Biochemist: The target is DNA ligase from Enterobacteriaceae, possibly a single domain of it.

Target sequence: MEPIEQQLTELRTTLRHHEYLYHVMDAPEIPDAEYDRLMRELRELEAQRPDLITPDSPTQRVARRR

Starting antibody Fv, with heavy (HC) and light (LC) chains each numbered sequentially: VH: QVQLQESGPGLVKPSETLSLTCTVSGGSISSSTSQWGWIRQPPGKGLEWIGSIDFFGITLYNPSLKSRVTISVDTSKNQFSLKMNSMTAADTAVYYCARGKFTPGPGVPDIFSLYFDYWGQGTLVTVSS VL: QSALTQPPSVSGAPGQRVAISCTGSSADVGDGLIVHWYQQLPRTAPKLLIYGNDKRPSGVPDRFSGSQSGTSASLVITGLQPEDEADYFCQSYVLRIGLSVFGTGTKVTVL

Computed backbone of the complex, before any changes:
Amino acid sequence: MEPIEQQLTELRTTLRHHEYLYHVMDAPEIPDAEYDRLMRELRELEAQRPDLITPDSPTQRVARRR
Amino acid sequence: QVQLQESGPGLVKPSETLSLTCTVSGGSISSSTSQWGWIRQPPGKGLEWIGSIDFFGITLYNPSLKSRVTISVDTSKNQFSLKMNSMTAADTAVYYCARGKFTPGPGVPDIFSLYFDYWGQGTLVTVSS
Amino acid sequence: QSALTQPPSVSGAPGQRVAISCTGSSADVGDGLIVHWYQQLPRTAPKLLIYGNDKRPSGVPDRFSGSQSGTSASLVITGLQPEDEADYFCQSYVLRIGLSVFGTGTKVTVL
Repeated sequence: MEPIEQQLTELRTTLRHHEYLYHVMDAPEIPDAEYDRLMRELRELEAQRPDLITPDSPTQRVARRR
Repeated sequence: QVQLQESGPGLVKPSETLSLTCTVSGGSISSSTSQWGWIRQPPGKGLEWIGSIDFFGITLYNPSLKSRVTISVDTSKNQFSLKMNSMTAADTAVYYCARGKFTPGPGVPDIFSLYFDYWGQGTLVTVSS
Repeated sequence: QSALTQPPSVSGAPGQRVAISCTGSSADVGDGLIVHWYQQLPRTAPKLLIYGNDKRPSGVPDRFSGSQSGTSASLVITGLQPEDEADYFCQSYVLRIGLSVFGTGTKVTVL
């Protein structure tokens, strides 16, 4: 696995974990600014390698939180 | 390469509070994709997860221990810590700190799991009067 | 109520194949079991051996392999070597409650 593929996997899974904590476990979420920062980082990596964008990426979904 | 090292007292009296620190080197505790965990092992026994914390301060605790455990991060020292109140002889164990990462299930991205890829060498904590 | 059950011990001669099972409860496997494996050599810390059921970190020999089916996972060691004599633990994460659970542990003895 390429290093960028591992980095994308880690970032996507981290975002999904925080979404799961909020939606399912009713646990505290990270601040909106931090979530947005992670999402921007993910978008930047995907822009560098559009061939690695997955349909299930957090960037390909309707916004989940405000 | 990330390295972790536990530090703290090796002897704790019953009913007192254990305080351990894990120093991270060769990497930053401020990683937004990393979890920082504490796991213990009574002598000759299996492994028990105590809890984990991420850079944002979000904690997960073993429900059986949650009432007496606090995990915290000190980013200025590149450290994270464990406090465990009301220690008893049953808490005698080797305590490990570890770095965790989440990985998705194969073909099912909504299912994911936490694993620990780097471990400290462990520190024995004995609870004795 | 240990969530992950392993056999207490397995053994094999050098060069042989051994397998270690890791079985979760049906309540914890409802959405799919994802298992990680750790090797603990005598008097040392655990070391990650397999993650995500079947992925090997860099530096782990390919004679170690993992698989998962249903409520069980398996670690297989082929070409068993004397240095493989250790304790092996599986571990999973119960997503609904954010709980990391280790298996009961298996001692591998090399004859």

Structural biologist: The structures and effects described here come from a prediction model, and real binding may differ.

Biochemist: What happens with HC Phe102Tyr in CDR-H3 and LC Leu95Ile in CDR-L3?

Structural biologist: The starting design has no reliable placement on the target, so neither original residue has known partners. Predicted binding is reduced. The mutant's placement is also uncertain, leaving no contacts to explain why.

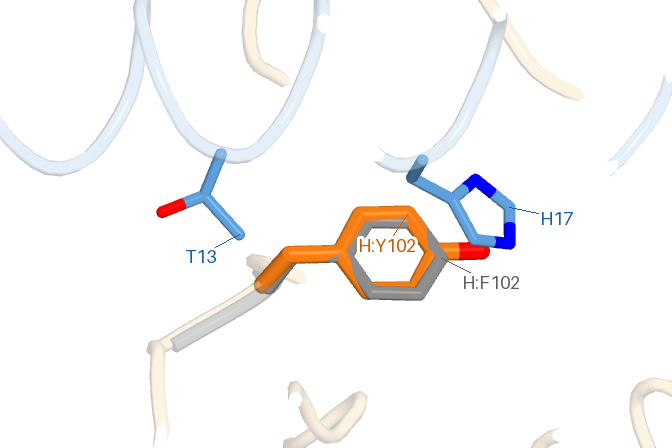
HC Phe102Tyr near target Thr13 and His17, with the old side chain gray, the new one orange and target residues blue. Throughout, dashed lines are the polar contacts of just the one model drawn; the text follows the consensus of the predictions, so the two can differ.

Biochemist: And HC Ile58Leu, in CDR-H2?

Structural biologist: HC Ile58 has no assignable contacts. Swapping it for its isomer is predicted to be neutral, and the docking stays unresolved.

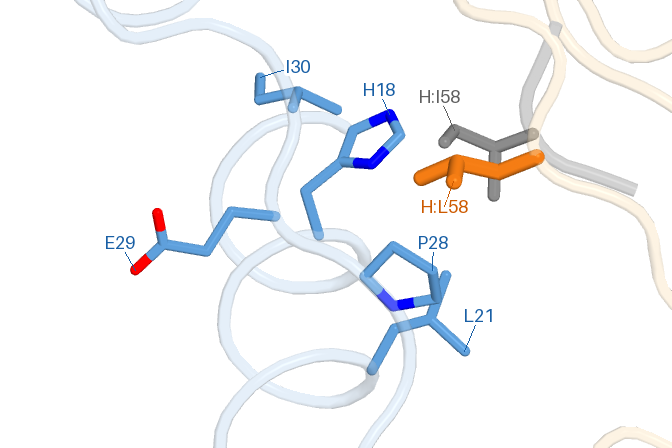
HC Ile58Leu with target His18, Leu21, Pro28, Glu29 and Ile30.

Biochemist: What about HC Thr33Asn in CDR-H1, with HC Phe102Leu and Asp110Trp in CDR-H3?

Structural biologist: The original residues' partners are unknown. Predicted affinity is lower, and without a dependable complex I can't say why.

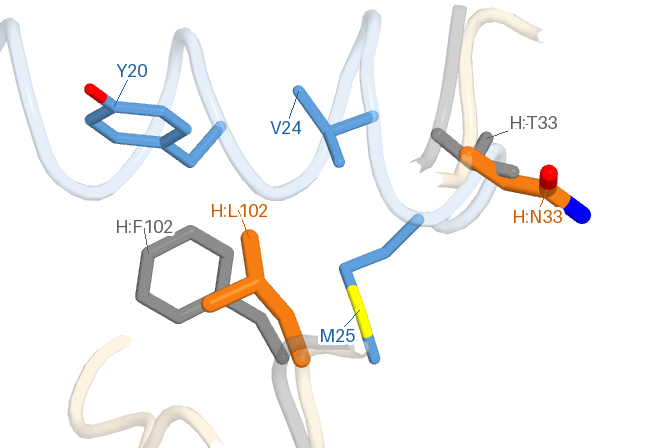
HC Phe102Leu and Thr33Asn near target Tyr20, Val24 and Met25, with the old binder laid onto the new pose.

Biochemist: How do HC Pro104Asn and Phe112Tyr fare in CDR-H3?

Structural biologist: Again, there are no trustworthy contacts beforehand. Predicted binding is weaker and the placement still unclear, so the starting sequence remains the working design.

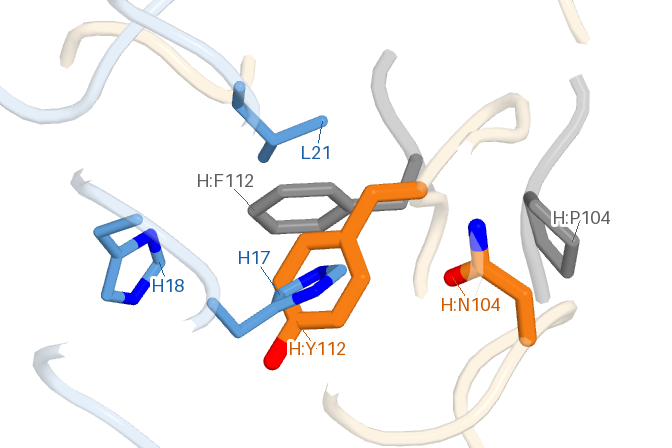
HC Phe112Tyr and Pro104Asn near target His17, His18 and Leu21, with the old binder laid onto the new pose.

Biochemist: What does HC Asp54Tyr do in CDR-H2?

Structural biologist: HC Asp54 has no established partner. Predicted binding is greatly improved, and this becomes the working design. The antibody now has a well-defined position, with HC Tyr54 lying against Thr14, His17 and His18 on a target helix and hydrogen-bonding to His17. A broad ring probably covers this patch better than a short carboxylate, which is costly to bury.

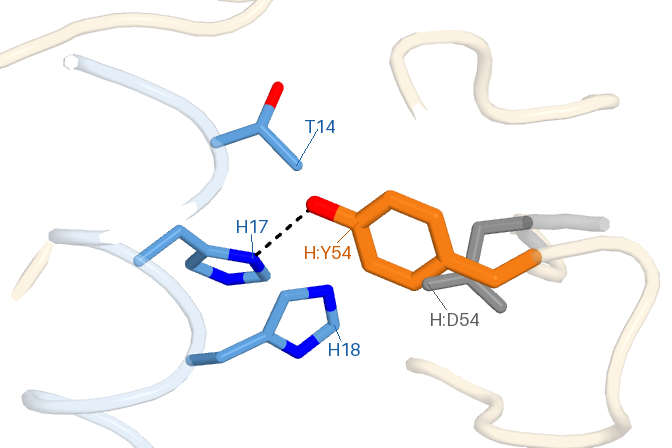
HC Asp54Tyr with target Thr14, His17 and His18.

Biochemist: What about HC Phe56Tyr in CDR-H2, with LC Gly98Ile in CDR-L3?

Structural biologist: HC Phe56 rests against target His18, Ile30, Pro31 and Glu34, while LC Gly98 only grazes target Met25. The pair brings a predicted gain and is carried forward. HC Tyr56 keeps those neighbors except Pro31 and hydrogen-bonds to His18, while LC Ile98 reaches target Leu21 and Val24.

Elsewhere, HC Ser32 gives up target Leu38 and hydrogen-bonds to target Glu41, HC Thr33 hydrogen-bonds to target Glu10, and HC Ile58 meets target His18. HC Tyr54 loses target His17, so that bond seems dispensable. The added hydroxyl and the extra hydrophobic contact could both help, but I can't separate them.

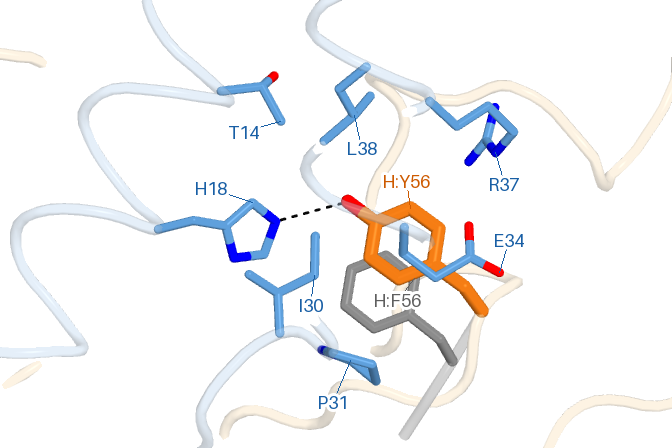
HC Phe56Tyr amid target Thr14, His18, Ile30, Pro31, Glu34, Arg37 and Leu38.

Biochemist: How does CDR-H3 respond to HC Pro109Asn, Phe112Arg and Tyr115Trp?

Structural biologist: HC Pro109 contacts target Arg16 and Asp56, HC Phe112 covers target Thr13, Arg16 and His17, and HC Tyr115 brushes target Gln6 and Glu10. The predicted loss is large, and the complex is no longer well defined. Trading a ring for a positive charge beside target Arg16 may contribute, though any of the three could be responsible.

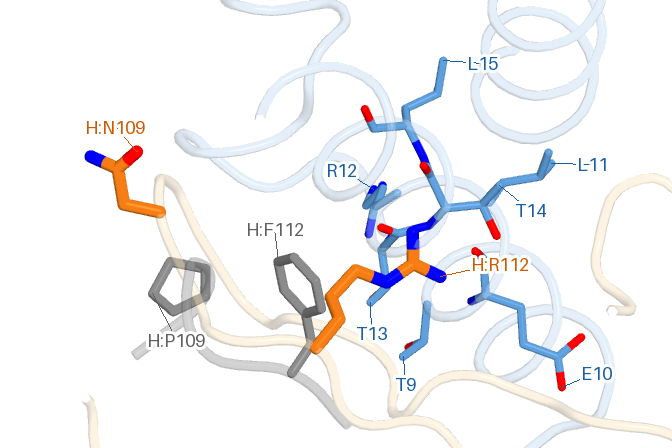
HC Phe112Arg and Pro109Asn near target Thr9 through Leu15, with the mutant laid onto the earlier design's pose.

Biochemist: And HC Phe55Tyr, in CDR-H2?

Structural biologist: HC Phe55 makes only glancing contact with target Arg37. Predicted binding is unchanged, so the phenylalanine stays. The tyrosine makes the same light contact, and its hydroxyl apparently finds no partner. HC Ile58 loses target His18 at no evident cost.

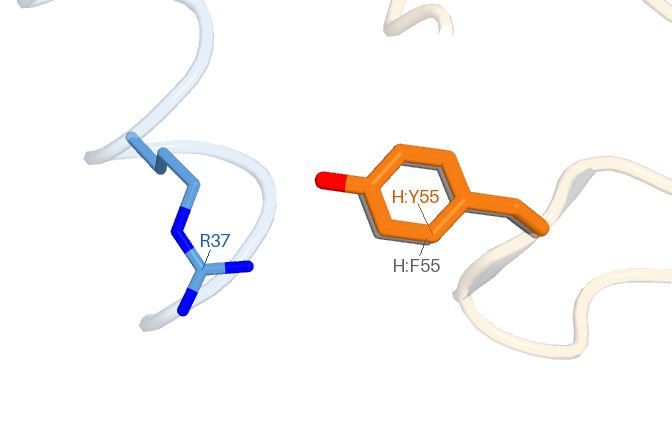
HC Phe55Tyr beside target Arg37.

Biochemist: What comes of HC Tyr56Thr and Leu60Ile in CDR-H2, plus LC Tyr51Phe in the framework?

Structural biologist: HC Tyr56 hydrogen-bonds to target His18 and lies against Ile30 and Glu34. HC Leu60 contacts target Leu21 and Pro28, and LC Tyr51 skims target Gln6. Predicted affinity is much lower, with no dependable docking. Threonine is probably too short to span the tyrosine's site, although the other mutations may matter too.

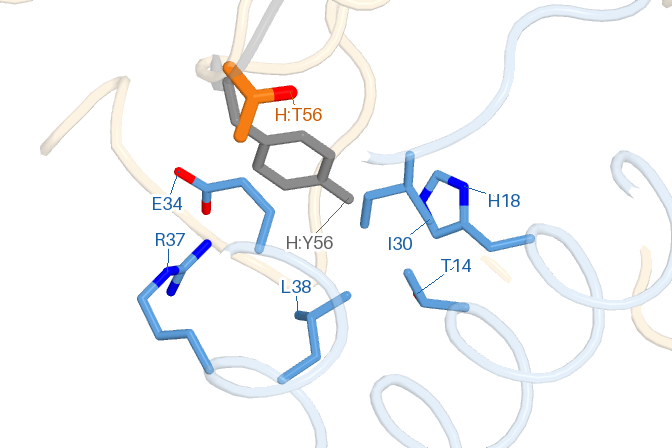
HC Tyr56Thr near target Thr14, His18, Ile30, Glu34, Arg37 and Leu38, with the mutant laid onto the earlier design's pose.

Biochemist: What about HC Ser32Val in CDR-H1, HC Lys101Leu in CDR-H3 and LC Tyr51Leu?

Structural biologist: HC Ser32 hydrogen-bonds to target Arg37 and Glu41, HC Lys101 forms a salt bridge with target Glu10, and LC Tyr51 is just within reach of target Gln6. This set is predicted to be strongly deleterious. HC Val32 touches target Arg37 and Leu38, and HC Leu101 still meets Glu10, but their predecessors' polar bonds are gone. LC Leu51 has no persistent partner.

Hydrogen bonds from HC Thr33 to target Glu10 and from LC Leu95 to target Tyr20 also disappear. LC Ile98 picks up target Tyr20 and Met25, but nonpolar contact seems a poor exchange for pairing with the target's charged groups.

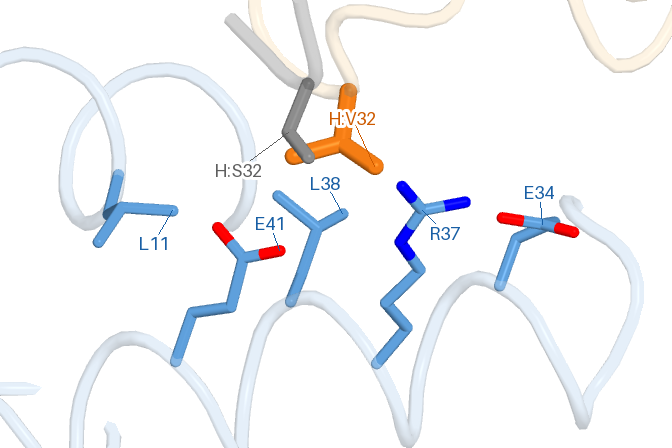
HC Ser32Val with target Leu11, Glu34, Arg37, Leu38 and Glu41.

Biochemist: And HC Ser32Asp and Phe102Tyr together with LC Leu95Asn?

Structural biologist: HC Ser32 bridges target Arg37 and Glu41, and HC Phe102 sits on target Thr13 and His17. LC Leu95 leans on target Tyr20 and hydrogen-bonds to it through the backbone. Predicted binding is far weaker, and the placement becomes uncertain. The aspartate might be repelled by Glu41 and the asparagine might cover Tyr20 poorly, but neither is examined alone.

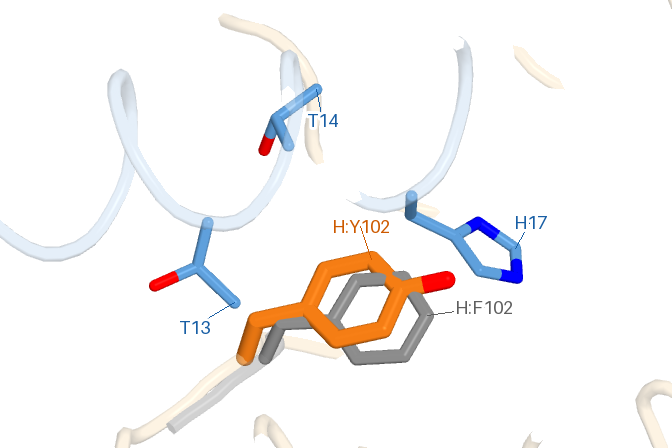
HC Phe102Tyr near target Thr13, Thr14 and His17, with the mutant laid onto the earlier design's pose.

Biochemist: What does LC Gly32Ser do in CDR-L1?

Structural biologist: LC Gly32 has no lasting contact with the target. Predicted affinity is about the same, so the mutation isn't kept. The serine finds no partner either, presumably because it lies outside the interface.

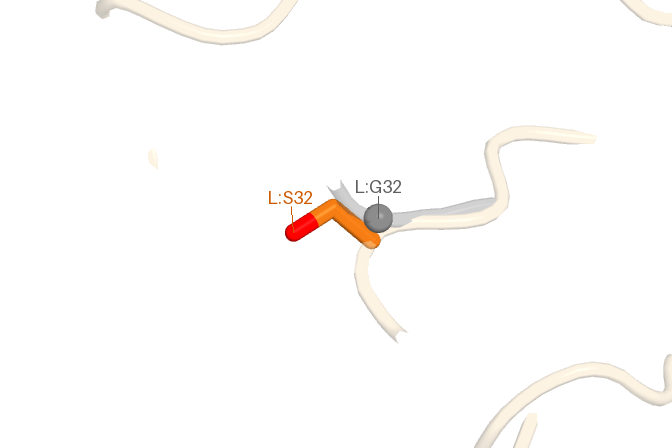
LC Gly32Ser, with no target residue close enough to draw.

Biochemist: How about HC Tyr115Asn with LC Leu95Gly?

Structural biologist: HC Tyr115 lightly touches target Gln6 and Glu10, while LC Leu95 holds target Tyr20 by packing and a backbone hydrogen bond. Predicted binding is sharply reduced. HC Asn115 loses touch with the target, and LC Gly95 only grazes Tyr20. LC Tyr93 also loses its hydrogen bond to target His17, and HC Ser32 switches from target Glu41 to Glu34. Glycine may both remove packing and loosen CDR-L3, though the HC mutation could share the blame.

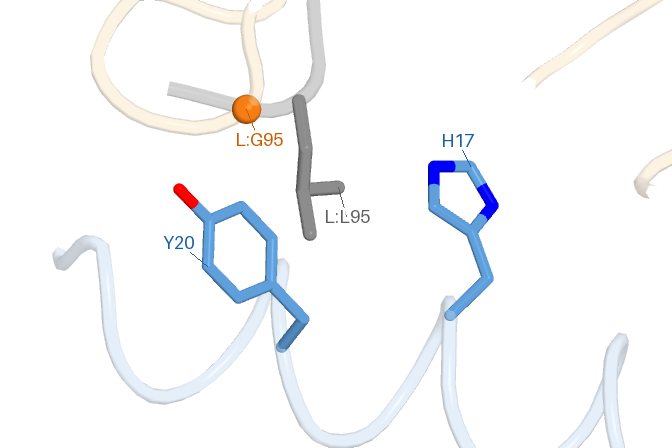
LC Leu95Gly with target His17 and Tyr20.

Biochemist: What happens with HC Tyr56Phe, Lys101Ala and Pro109Thr?

Structural biologist: HC Tyr56 hydrogen-bonds to target His18, HC Lys101 pairs with target Glu10, and HC Pro109 contacts target Arg16 and Asp56. There is a large predicted loss, and no reliable complex. Phenylalanine at HC 56 allowed a well-defined complex earlier, so that reversal alone seems an unlikely explanation. Removing the salt bridge is a plausible contributor.

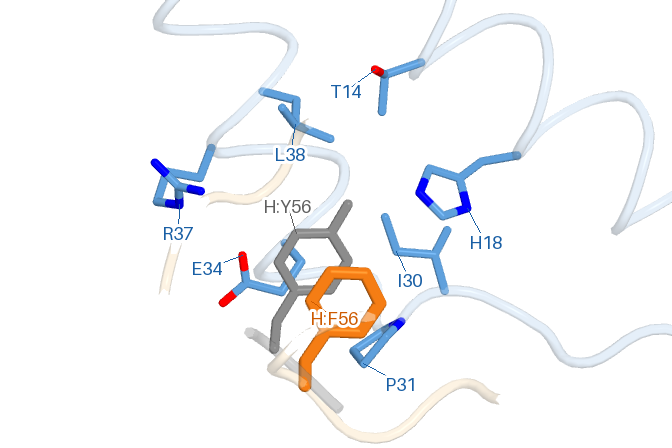
HC Tyr56Phe amid target Thr14, His18, Ile30, Pro31, Glu34, Arg37 and Leu38.

Biochemist: And HC Tyr56Trp, Ile58Pro and Phe102Val?

Structural biologist: HC Tyr56 and Ile58 both contact target His18 and Ile30, with Ile58 also reaching target Pro28. HC Phe102 covers target Thr13 and His17. The combination is predicted to be highly deleterious. HC Trp56 touches target Ile30, Pro31 and Glu34 but misses His18, HC Pro58 makes no stable contact, and HC Val102 keeps the phenylalanine's partners. HC Tyr54 also loses target Thr14. The bulkier ring and the proline may together disturb how CDR-H2 fits around His18.

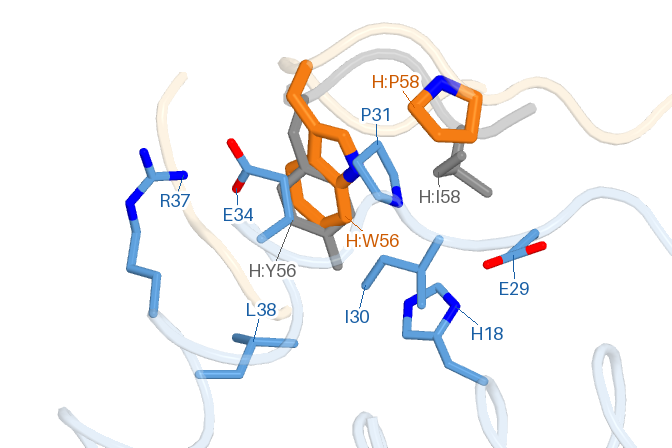
HC Tyr56Trp and Ile58Pro with target His18, Glu29, Ile30, Pro31, Glu34, Arg37 and Leu38.

Biochemist: What about HC Tyr54Glu, Tyr56Leu and Pro109Thr?

Structural biologist: The tyrosines share target His18, with HC Tyr54 also on target Thr14 and HC Tyr56 on target Ile30 and Glu34. HC Pro109 meets target Arg16 and Asp56. Predicted affinity is far lower, and the antibody shifts on the target. HC Glu54 has no consistent partner, HC Leu56 retains only Glu34, and HC Thr109 makes a backbone hydrogen bond to Arg16. Losing the rings around His18 probably matters, and this fits the earlier sign that an acid suits HC 54 poorly.

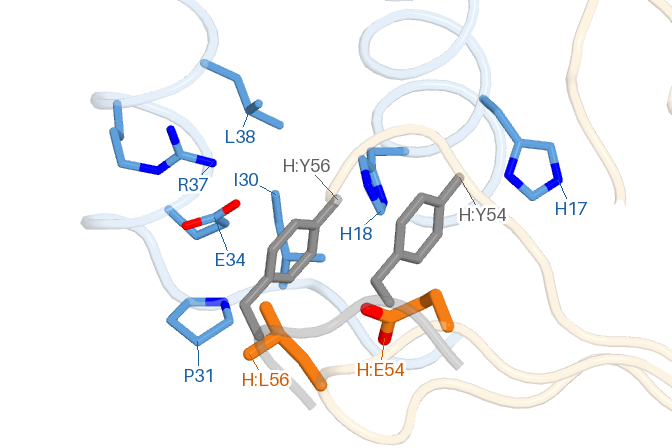
HC Tyr56Leu and Tyr54Glu with target His17, His18, Ile30, Pro31, Glu34, Arg37 and Leu38.

Biochemist: How do HC Phe55Gly, Ile58Tyr and Phe102Glu fare?

Structural biologist: HC Phe55 brushes target Arg37, HC Ile58 contacts target His18, Pro28 and Ile30, and HC Phe102 rests on target Thr13 and His17. Predicted binding is weaker. HC Gly55 loses its contact, HC Tyr58 lies against target Leu21, Glu29 and Ile30, and HC Glu102 hydrogen-bonds to target Thr14 and His17. Meanwhile, HC Tyr56 loses its packing with His18 and HC Leu60 with Pro28. The new hydrogen bonds may not repay the disturbed packing and the cost of burying a charge.

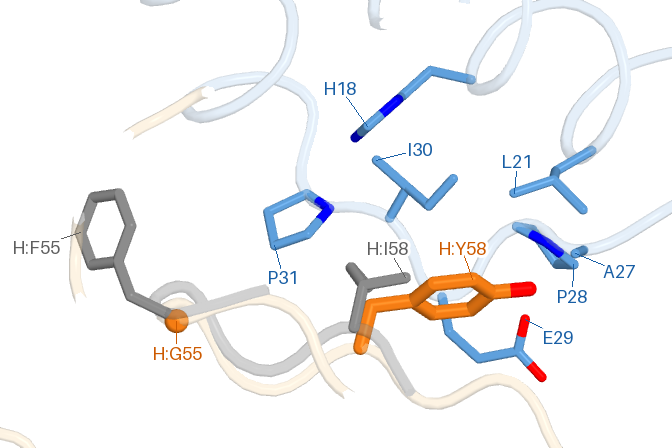
HC Ile58Tyr and Phe55Gly with target His18, Leu21 and Ala27 through Pro31.

Biochemist: And HC Val108Asn and Pro109Val in CDR-H3, with LC Val94Ile in CDR-L3?

Structural biologist: Only HC Pro109 has regular partners, target Arg16 and Asp56. Predicted binding is improved, making this the working design. HC Val109 keeps those partners, while HC Asn108 and LC Ile94 have no persistent ones. The contacts don't explain the gain. The loops may settle more favorably, but no single mutation can be credited.

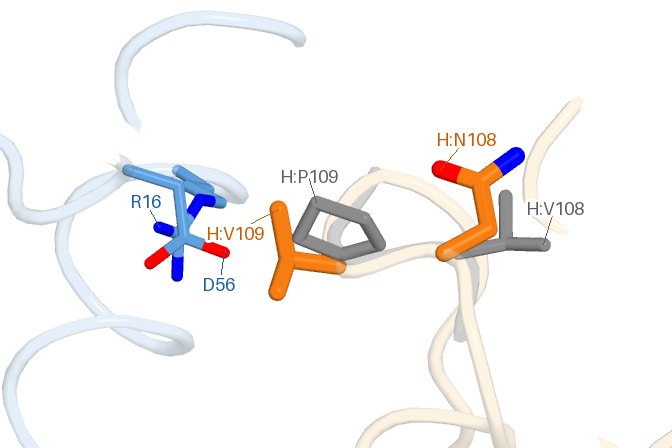
HC Pro109Val and Val108Asn with target Arg16 and Asp56.

Biochemist: Which design is best overall?

Structural biologist: That one, with a well-defined interface and far stronger predicted binding than the start. It carries HC Asp54Tyr, Phe56Tyr, Val108Asn and Pro109Val, plus LC Val94Ile and Gly98Ile.

Its sequence is: VH: QVQLQESGPGLVKPSETLSLTCTVSGGSISSSTSQWGWIRQPPGKGLEWIGSIYFYGITLYNPSLKSRVTISVDTSKNQFSLKMNSMTAADTAVYYCARGKFTPGPGNVDIFSLYFDYWGQGTLVTVSS VL: QSALTQPPSVSGAPGQRVAISCTGSSADVGDGLIVHWYQQLPRTAPKLLIYGNDKRPSGVPDRFSGSQSGTSASLVITGLQPEDEADYFCQSYILRIILSVFGTGTKVTVL

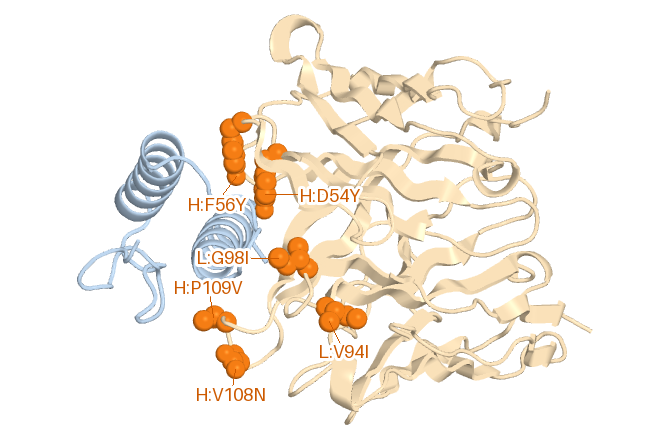
The whole final complex, with the target pale blue, the binder pale orange and side chains that differ from the start as orange spheres.

Biochemist: So what does this target want from a binder?

Structural biologist: The predictions favor aromatic cover for the helix carrying target His17 and His18. The clearest evidence is for tyrosine at HC 54, against target Thr14 and His18. HC Tyr56 adds a hydrogen bond to His18, while HC Phe102 and Phe112 and LC Tyr93 gather around His17.

Alongside, they favor aliphatic side chains: HC Ile58 and Leu60 around target Pro28, LC Leu95 on target Tyr20, LC Ile98 on target Leu21 and Val24, and HC Val109 by target Arg16 and Asp56. The charged edges seem to want polar partners, with HC Lys101 and Thr33 at target Glu10 and a small, neutral HC Ser32 between target Arg37 and Glu41.

They disfavor acids at HC 54, nonaromatic or bulkier residues at HC 56, glycine or asparagine at LC 95, and nonpolar replacements at HC 32 and 101. Most of those warnings come from combined mutations, so they are less certain for any single position.